# Nanobody variants against a TerB family protein

The target was a bacterial TerB family tellurite resistance protein.

Target sequence: MNATDELMIRFYQHLGELFYAVAKADKVVRKEEERTLKAIISEEWLDLEDTEDEFHTDAAYQIESVFDALNDSDSEAEHWFEDFKLFKESHEQLFTPKVKELIMRTANSIASSFSGTNKSELDMLLRLELLLK

Starting nanobody, numbered sequentially along the chain: EVQLVESGGGQVETGGSLRLSCQASGSTDSIFFSAWFRQRPGKEREFVATITRSGDMTTYGSSVKGRFTISRDNAKSTVYLQMNSLKPEDTAVYYCYADLLFGHSWGQGTQVTVSS

Folding the sequences together gives this model.
Amino acid sequence: MNATDELMIRFYQHLGELFYAVAKADKVVRKEEERTLKAIISEEWLDLEDTEDEFHTDAAYQIESVFDALNDSDSEAEHWFEDFKLFKESHEQLFTPKVKELIMRTANSIASSFSGTNKSELDMLLRLELLLK
Amino acid sequence: EVQLVESGGGQVETGGSLRLSCQASGSTDSIFFSAWFRQRPGKEREFVATITRSGDMTTYGSSVKGRFTISRDNAKSTVYLQMNSLKPEDTAVYYCYADLLFGHSWGQGTQVTVSS
């Protein structure tokens, strides 16, 4: 696996951290949020580009893999938002307008998937929007 | 897990050069990429440069591009920041950063002061 492929794997893994932070913002990750993320990965993220992992599976599935690992460990949201923020700030070239739009759409869909967006999720979405400007 | 120690900071005149070093210890094989950030007086921390584990890919912040060079020596577990054509606005505490699978590590910072 070459350096570009490794970078894209890390990109998707950090997206998993971000989407977990959005879903965990009110301290509870709900099944509707998990299902929404999985659907959006299948519908939109798999088509973003062609990188594969070492098992020849689309690298975008790393979003789900990291999300699930963090959820299983019941990790706190803020740490993972900060980790994503540092990755974004150090790799701005990966965050094209198309990528930013897809990130915001995915995060908004997660936050609204269970009875609408609560205050904690709205605050997280506003922080994310400012980060991606 | 991973400890980072910066060195090489100090005072230099405008137009001068400095080389920062960041030595990693611990589980250094777990680092995916390394970076430098800086915090200028009264400002938020900002990105300076990043380098992949292999050293094949580097990226720079717009304010330092063309003047700073990030590099690494994997045998010494050390990342360098060569800073040329220094300006007073480069005065900051410079922090080394390492990306890990689940998390990150920071150094303690090293002061760079550029006098006119």

All structures and binding effects here are model predictions, and experiments might show something different.

## Aromatic side chains of CDR1 and CDR3

Against the target, the pair F33→L and F102→T was predicted to be strongly unfavorable. In the starting nanobody, F33 of CDR1 lay against target F87 and H91, while F102 of CDR3 nestled among target V66, L70 and W80. The variant could not be placed reliably on the target. Leucine remains hydrophobic but lacks a flat ring, and threonine is much smaller and partly polar. Lost packing was a plausible cause, although either replacement could have been responsible.

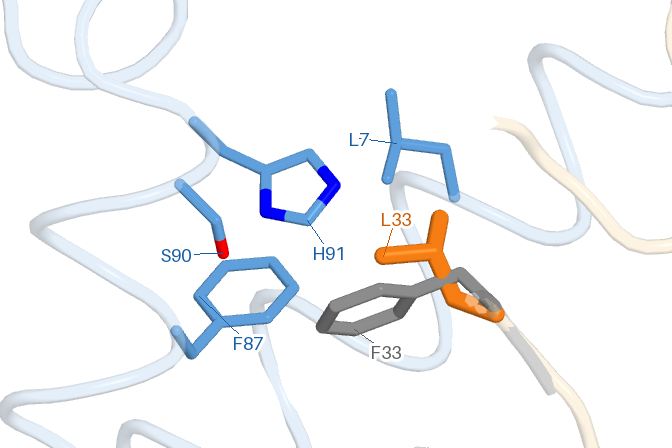
F33→L near target L7, F87, S90 and H91, with the variant overlaid on the earlier pose; the old side chain is gray, the new one orange and target residues blue. In every panel, a dashed line is a polar contact in that particular model; a bond that most other predictions lack is treated as absent in the text.

With T50→G and H104→N, predicted binding deteriorated sharply versus the running best, still the starting design. T50 of CDR2 had rested on target S90. H104 of CDR3 had formed a hydrogen bond with target D83 and packed against both that residue and L86. Glycine removes a side chain altogether, whereas asparagine can still donate a hydrogen bond. No dependable pose emerged, so the contacts could not explain the result.

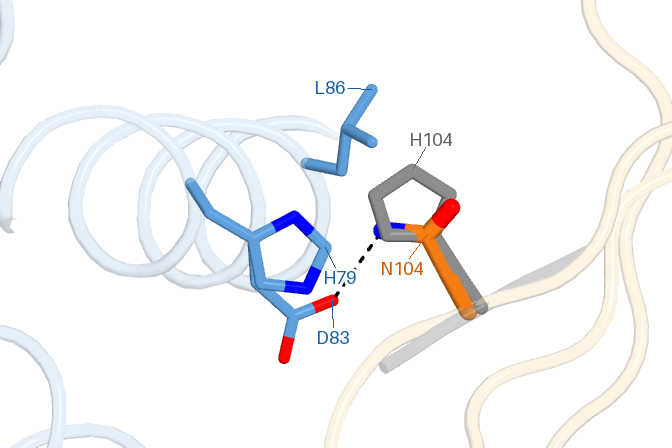
H104→N beside target H79, D83 and L86.

Consider R53→T with H104→Y, which greatly worsened modelled binding. R53 of CDR2 had made a salt bridge with target E6, something a short, neutral threonine cannot do. Tyrosine put a longer ring where H104 had met target D83 and L86. The variant's position on the target was uncertain, leaving the lost charge pair and the added bulk as possible causes.

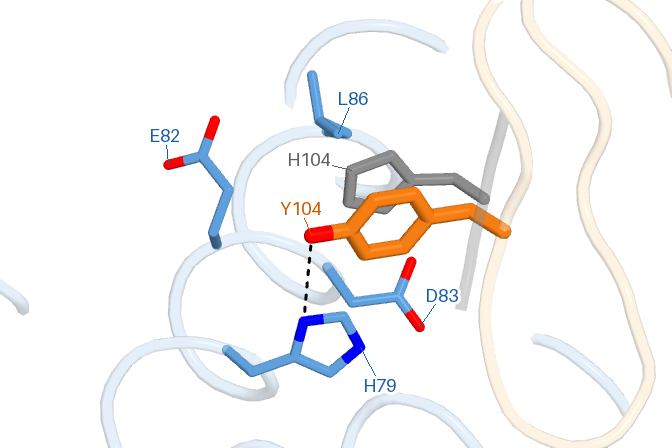
H104→Y with target H79, E82, D83 and L86.

Swapping in M57→Q and F102→V left the nanobody a much weaker predicted binder. M57 of CDR2 had covered target A3, T4 and L7, a mostly nonpolar patch that probably suited glutamine's amide less well. Valine kept position 102 hydrophobic but offered far less surface to target V66, L70 and W80. Again there was no trustworthy pose. Both variants lacking F102 had fared badly, which suggested that the ring mattered without isolating its effect.

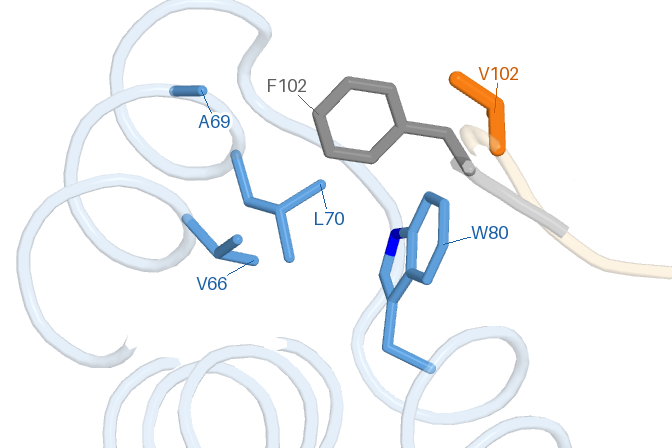
F102→V facing target V66, A69, L70 and W80.

## CDR2 and the neighboring loops

The combination of M57→I, L100→V and H104→N had essentially no predicted effect on binding to the target. I57 covered the same target residues as methionine had: A3, T4 and L7. In CDR3, the backbone hydrogen bond from L100 to target R10 gave way to a glancing contact from V100. N104 kept the hydrogen bond to target D83 but lost histidine's packing. These replacements seemed tolerable together, but the starting design remained the running best.

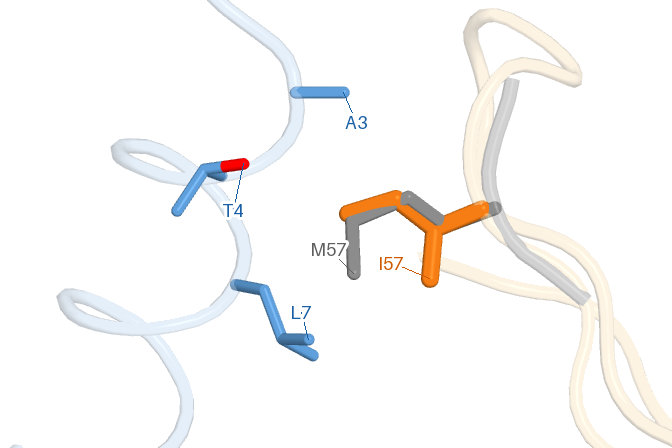
M57→I against target A3, T4 and L7.

With T59→N, L100→V and H104→N, predicted binding improved over the running best. T59 of CDR2 had only grazed target S90 and Q93, whereas N59 formed a hydrogen bond with Q93. Amides can both donate and accept, so asparagine and glutamine pair readily. V100 and N104 behaved as in the previous variant, and the nanobody's Y97 gained a hydrogen bond to target D83. The comparison pointed toward N59, though the two variants also differed at position 57. All three replacements were carried forward.

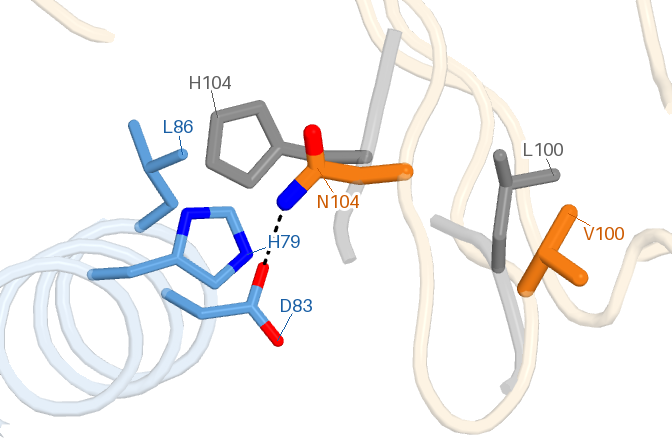
H104→N and L100→V, with target H79, D83 and L86.

Next came S34→T, which improved modelled binding further. Neither serine nor threonine at this CDR1 position made steady contact with the target. Elsewhere, the nanobody's framework residue R45 gained a salt bridge with target E89. Threonine's branched side chain favors extended backbone shapes and may have adjusted how nearby residues were presented, but direct contacts did not explain the gain. T34 joined the running best.

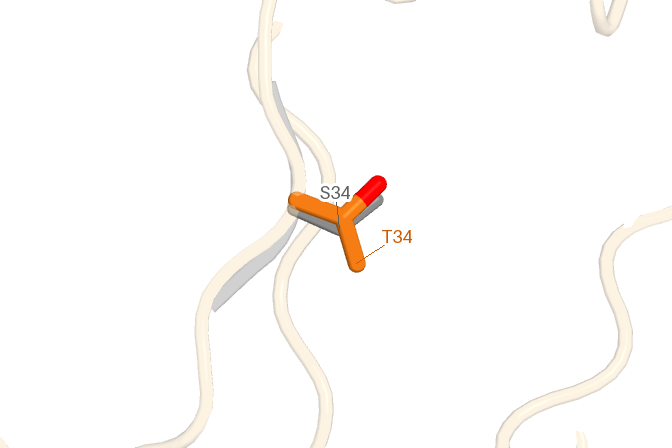
S34→T, with no target residue close enough to be drawn.

Swapping in R53→Y made the nanobody a weaker predicted binder. Arginine's salt bridge with target E6 disappeared, and tyrosine found no lasting contact in its place. Because this replacement came alone, it gave good reason to infer that a long, positively charged side chain suited the position. That also fitted the earlier result with R53→T, and R53 stayed.

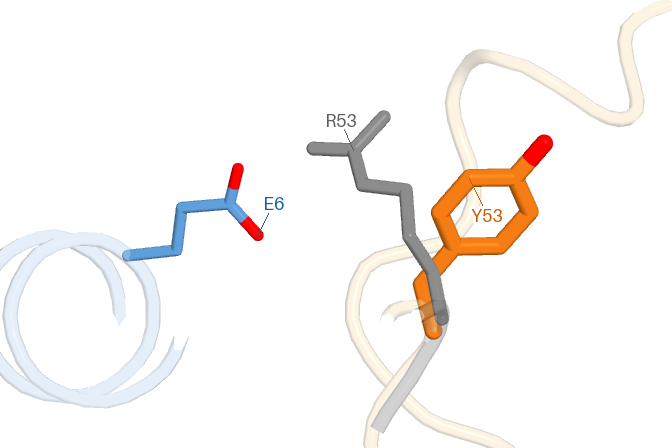
R53→Y near target E6.

For binding to the target, T50→N was predicted to be highly unfavorable. Where threonine had simply packed against target S90, asparagine formed hydrogen bonds with the backbone of S90 and with H91. However, the nanobody's N59 lost a hydrogen bond to the S90 backbone that it made in the running best. The larger side chain may have crowded this region or competed with N59. New hydrogen bonds need not be a net gain when they displace existing ones, and T50 was kept.

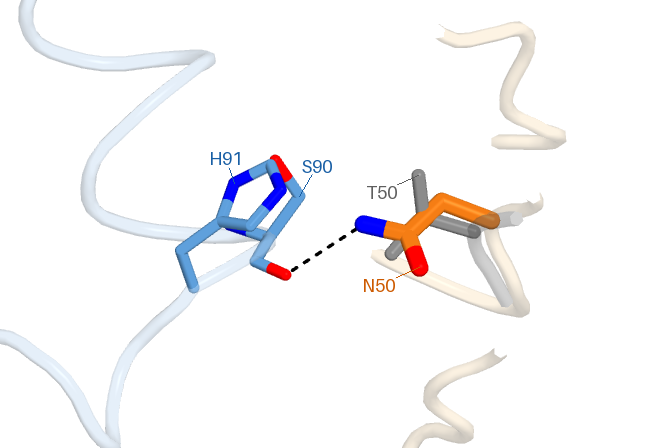
T50→N beside target S90 and H91.

## Charged contacts of CDR2 and CDR3

With R53→S, D56→Q and F102→H, predicted binding fell far below that of the running best. Serine could not reproduce the salt bridge from R53 to target E6, and glutamine lengthened a CDR2 side chain that had rested on target A3. Histidine kept a ring at position 102, but a smaller, more polar one, presumably a poorer match for target V66, A69, L70 and W80. The variant had no well-defined pose, and the loss could not be divided among the replacements.

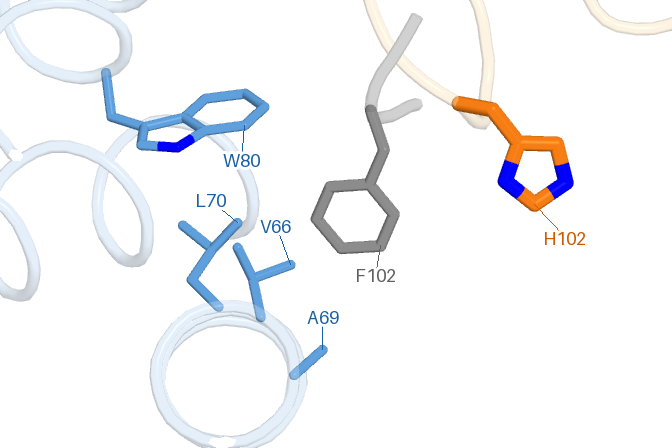
F102→H among target V66, A69, L70 and W80, with the variant overlaid on the earlier pose.

Consider M57→S, N59→T and D99→F, which together made modelled binding much worse. In the running best, M57 packed against target A3 and L7, and N59 hydrogen-bonded to target Q93 and the S90 backbone. D99 of CDR3 formed a salt bridge with target R10 and a hydrogen bond with H14, while lying near the like-charged target D83. The replacements shrank a hydrophobic side chain, removed an amide and put a bulky nonpolar ring in a charged setting. Any of these could have explained the lack of a credible pose.

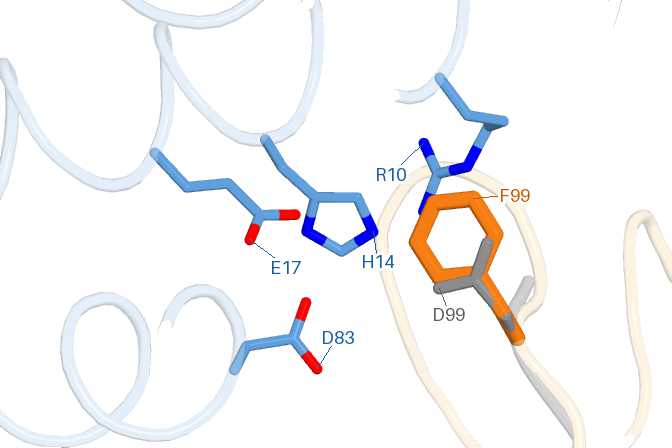
D99→F near target R10, H14, E17 and D83, with the variant overlaid on the earlier pose.

Swapping in D99→N alone left the nanobody a far weaker predicted binder. Asparagine is nearly the same size as aspartate, and being neutral it should have eased any repulsion from target D83. Yet the variant could not be positioned with confidence. The likely lesson was that the carboxylate's pairing with target R10 and H14 outweighed the cost of a nearby negative charge.

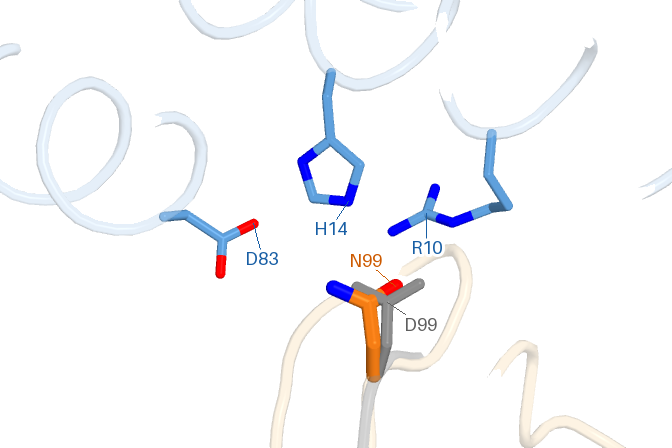
D99→N with target R10, H14 and D83, with the variant overlaid on the earlier pose.

Against the target, T50→D with D99→T was predicted to be severely unfavorable. Threonine at position 99 removed the charge that had paired with target R10, while aspartate at position 50 introduced one where T50 had touched target S90. No reliable pose was found. Both positions had already proved sensitive to single replacements, so either could have accounted for the result. The running best was unchanged.

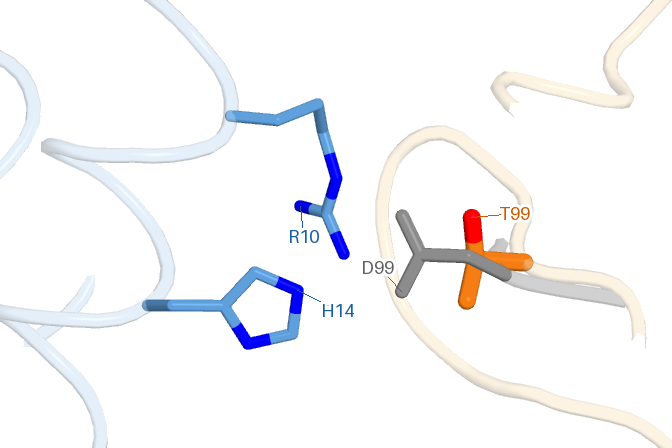
D99→T near target R10 and H14, with the variant overlaid on the earlier pose.

## The base of CDR3

With Y97→I, predicted binding deteriorated versus the running best. Y97 had hydrogen-bonded to target D83 and packed against L86, whereas isoleucine only brushed L86. The wider interface also shifted. The nanobody's F37 gained packing with target E89, its R45 a salt bridge with target E82, and its V100 a backbone hydrogen bond to target R10. Meanwhile N59 lost its bond to the target's S90 backbone. These mixed changes gave no single clear cause, and the replacement was dropped.

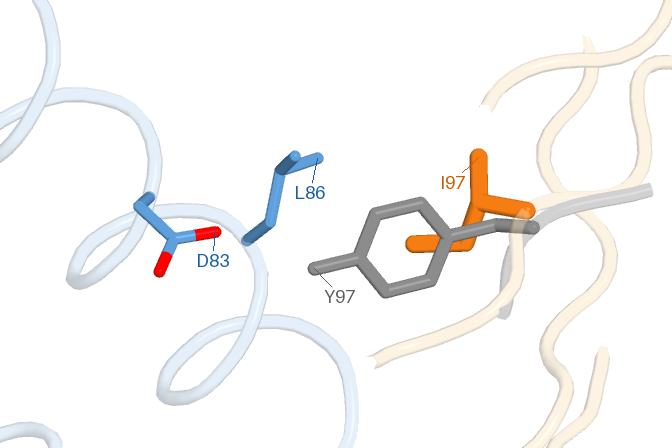
Y97→I beside target D83 and L86.

Consider T50→G with Y97→N, which improved modelled binding and became the running best. G50 made no steady target contact, and N97 only skimmed target L86, without tyrosine's hydrogen bond to D83. Elsewhere, the nanobody's F32 gained packing with target E6 and V100 regained its backbone bond to target R10, while F33 lost contact with target F87. Smaller side chains may have let the loops settle differently, but neither replacement could be credited alone.

Unlike the I97 variant, this one kept N59's bond to the target's S90 backbone. It also contained both G50 and N104, the pair that had fared so badly in the starting design, so their effect apparently depended on the surrounding sequence.

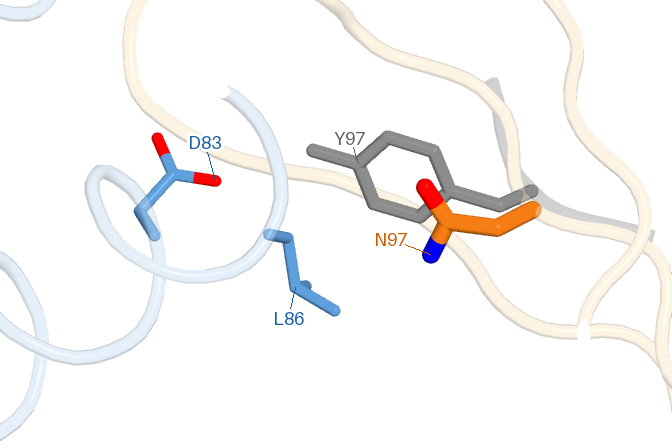
Y97→N near target D83 and L86.

## The interface as a whole

That variant was the overall best, carrying S34→T, T50→G, T59→N, Y97→N, L100→V and H104→N. Its predicted binding was far better than that of the starting design, and its interface was modelled with confidence.

Final nanobody: EVQLVESGGGQVETGGSLRLSCQASGSTDSIFFTAWFRQRPGKEREFVAGITRSGDMTNYGSSVKGRFTISRDNAKSTVYLQMNSLKPEDTAVYYCNADVLFGNSWGQGTQVTVSS

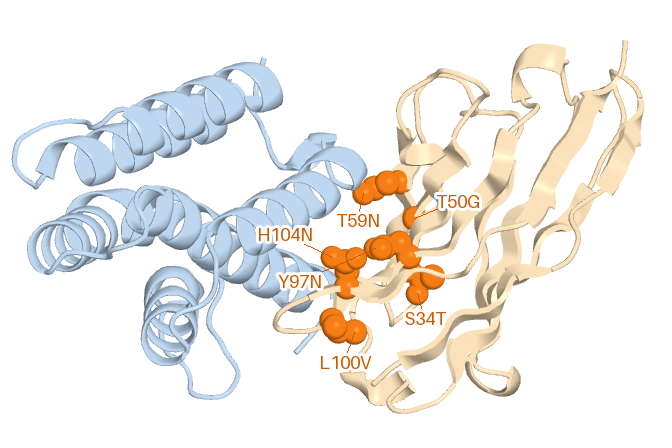
The whole final complex, with the target pale blue, the nanobody pale orange and side chains that differ from the start shown as orange spheres.

The predictions favored charged partners for the target's R10 and E6: aspartate at nanobody position 99, which also reached target H14, and arginine at 53. They favored keeping phenylalanine at 102 against target V66, A69, L70 and W80, and a hydrophobic residue at 57 over target L7, though those positions were only changed alongside others. Asparagine suited position 59, facing target S90 and Q93, and position 104, facing target D83. The nanobody's aromatic F32, F33, F37, F47 and W106 supplied further packing, on target E6, R10, L86, E89, S90 and H91.

Away from those contacts, the predictions favored threonine at 34, and glycine at 50 together with asparagine at 97. They argued against neutralizing D99 or R53, giving position 102 a smaller or more polar side chain, placing isoleucine at 97, or putting a larger polar residue at 50.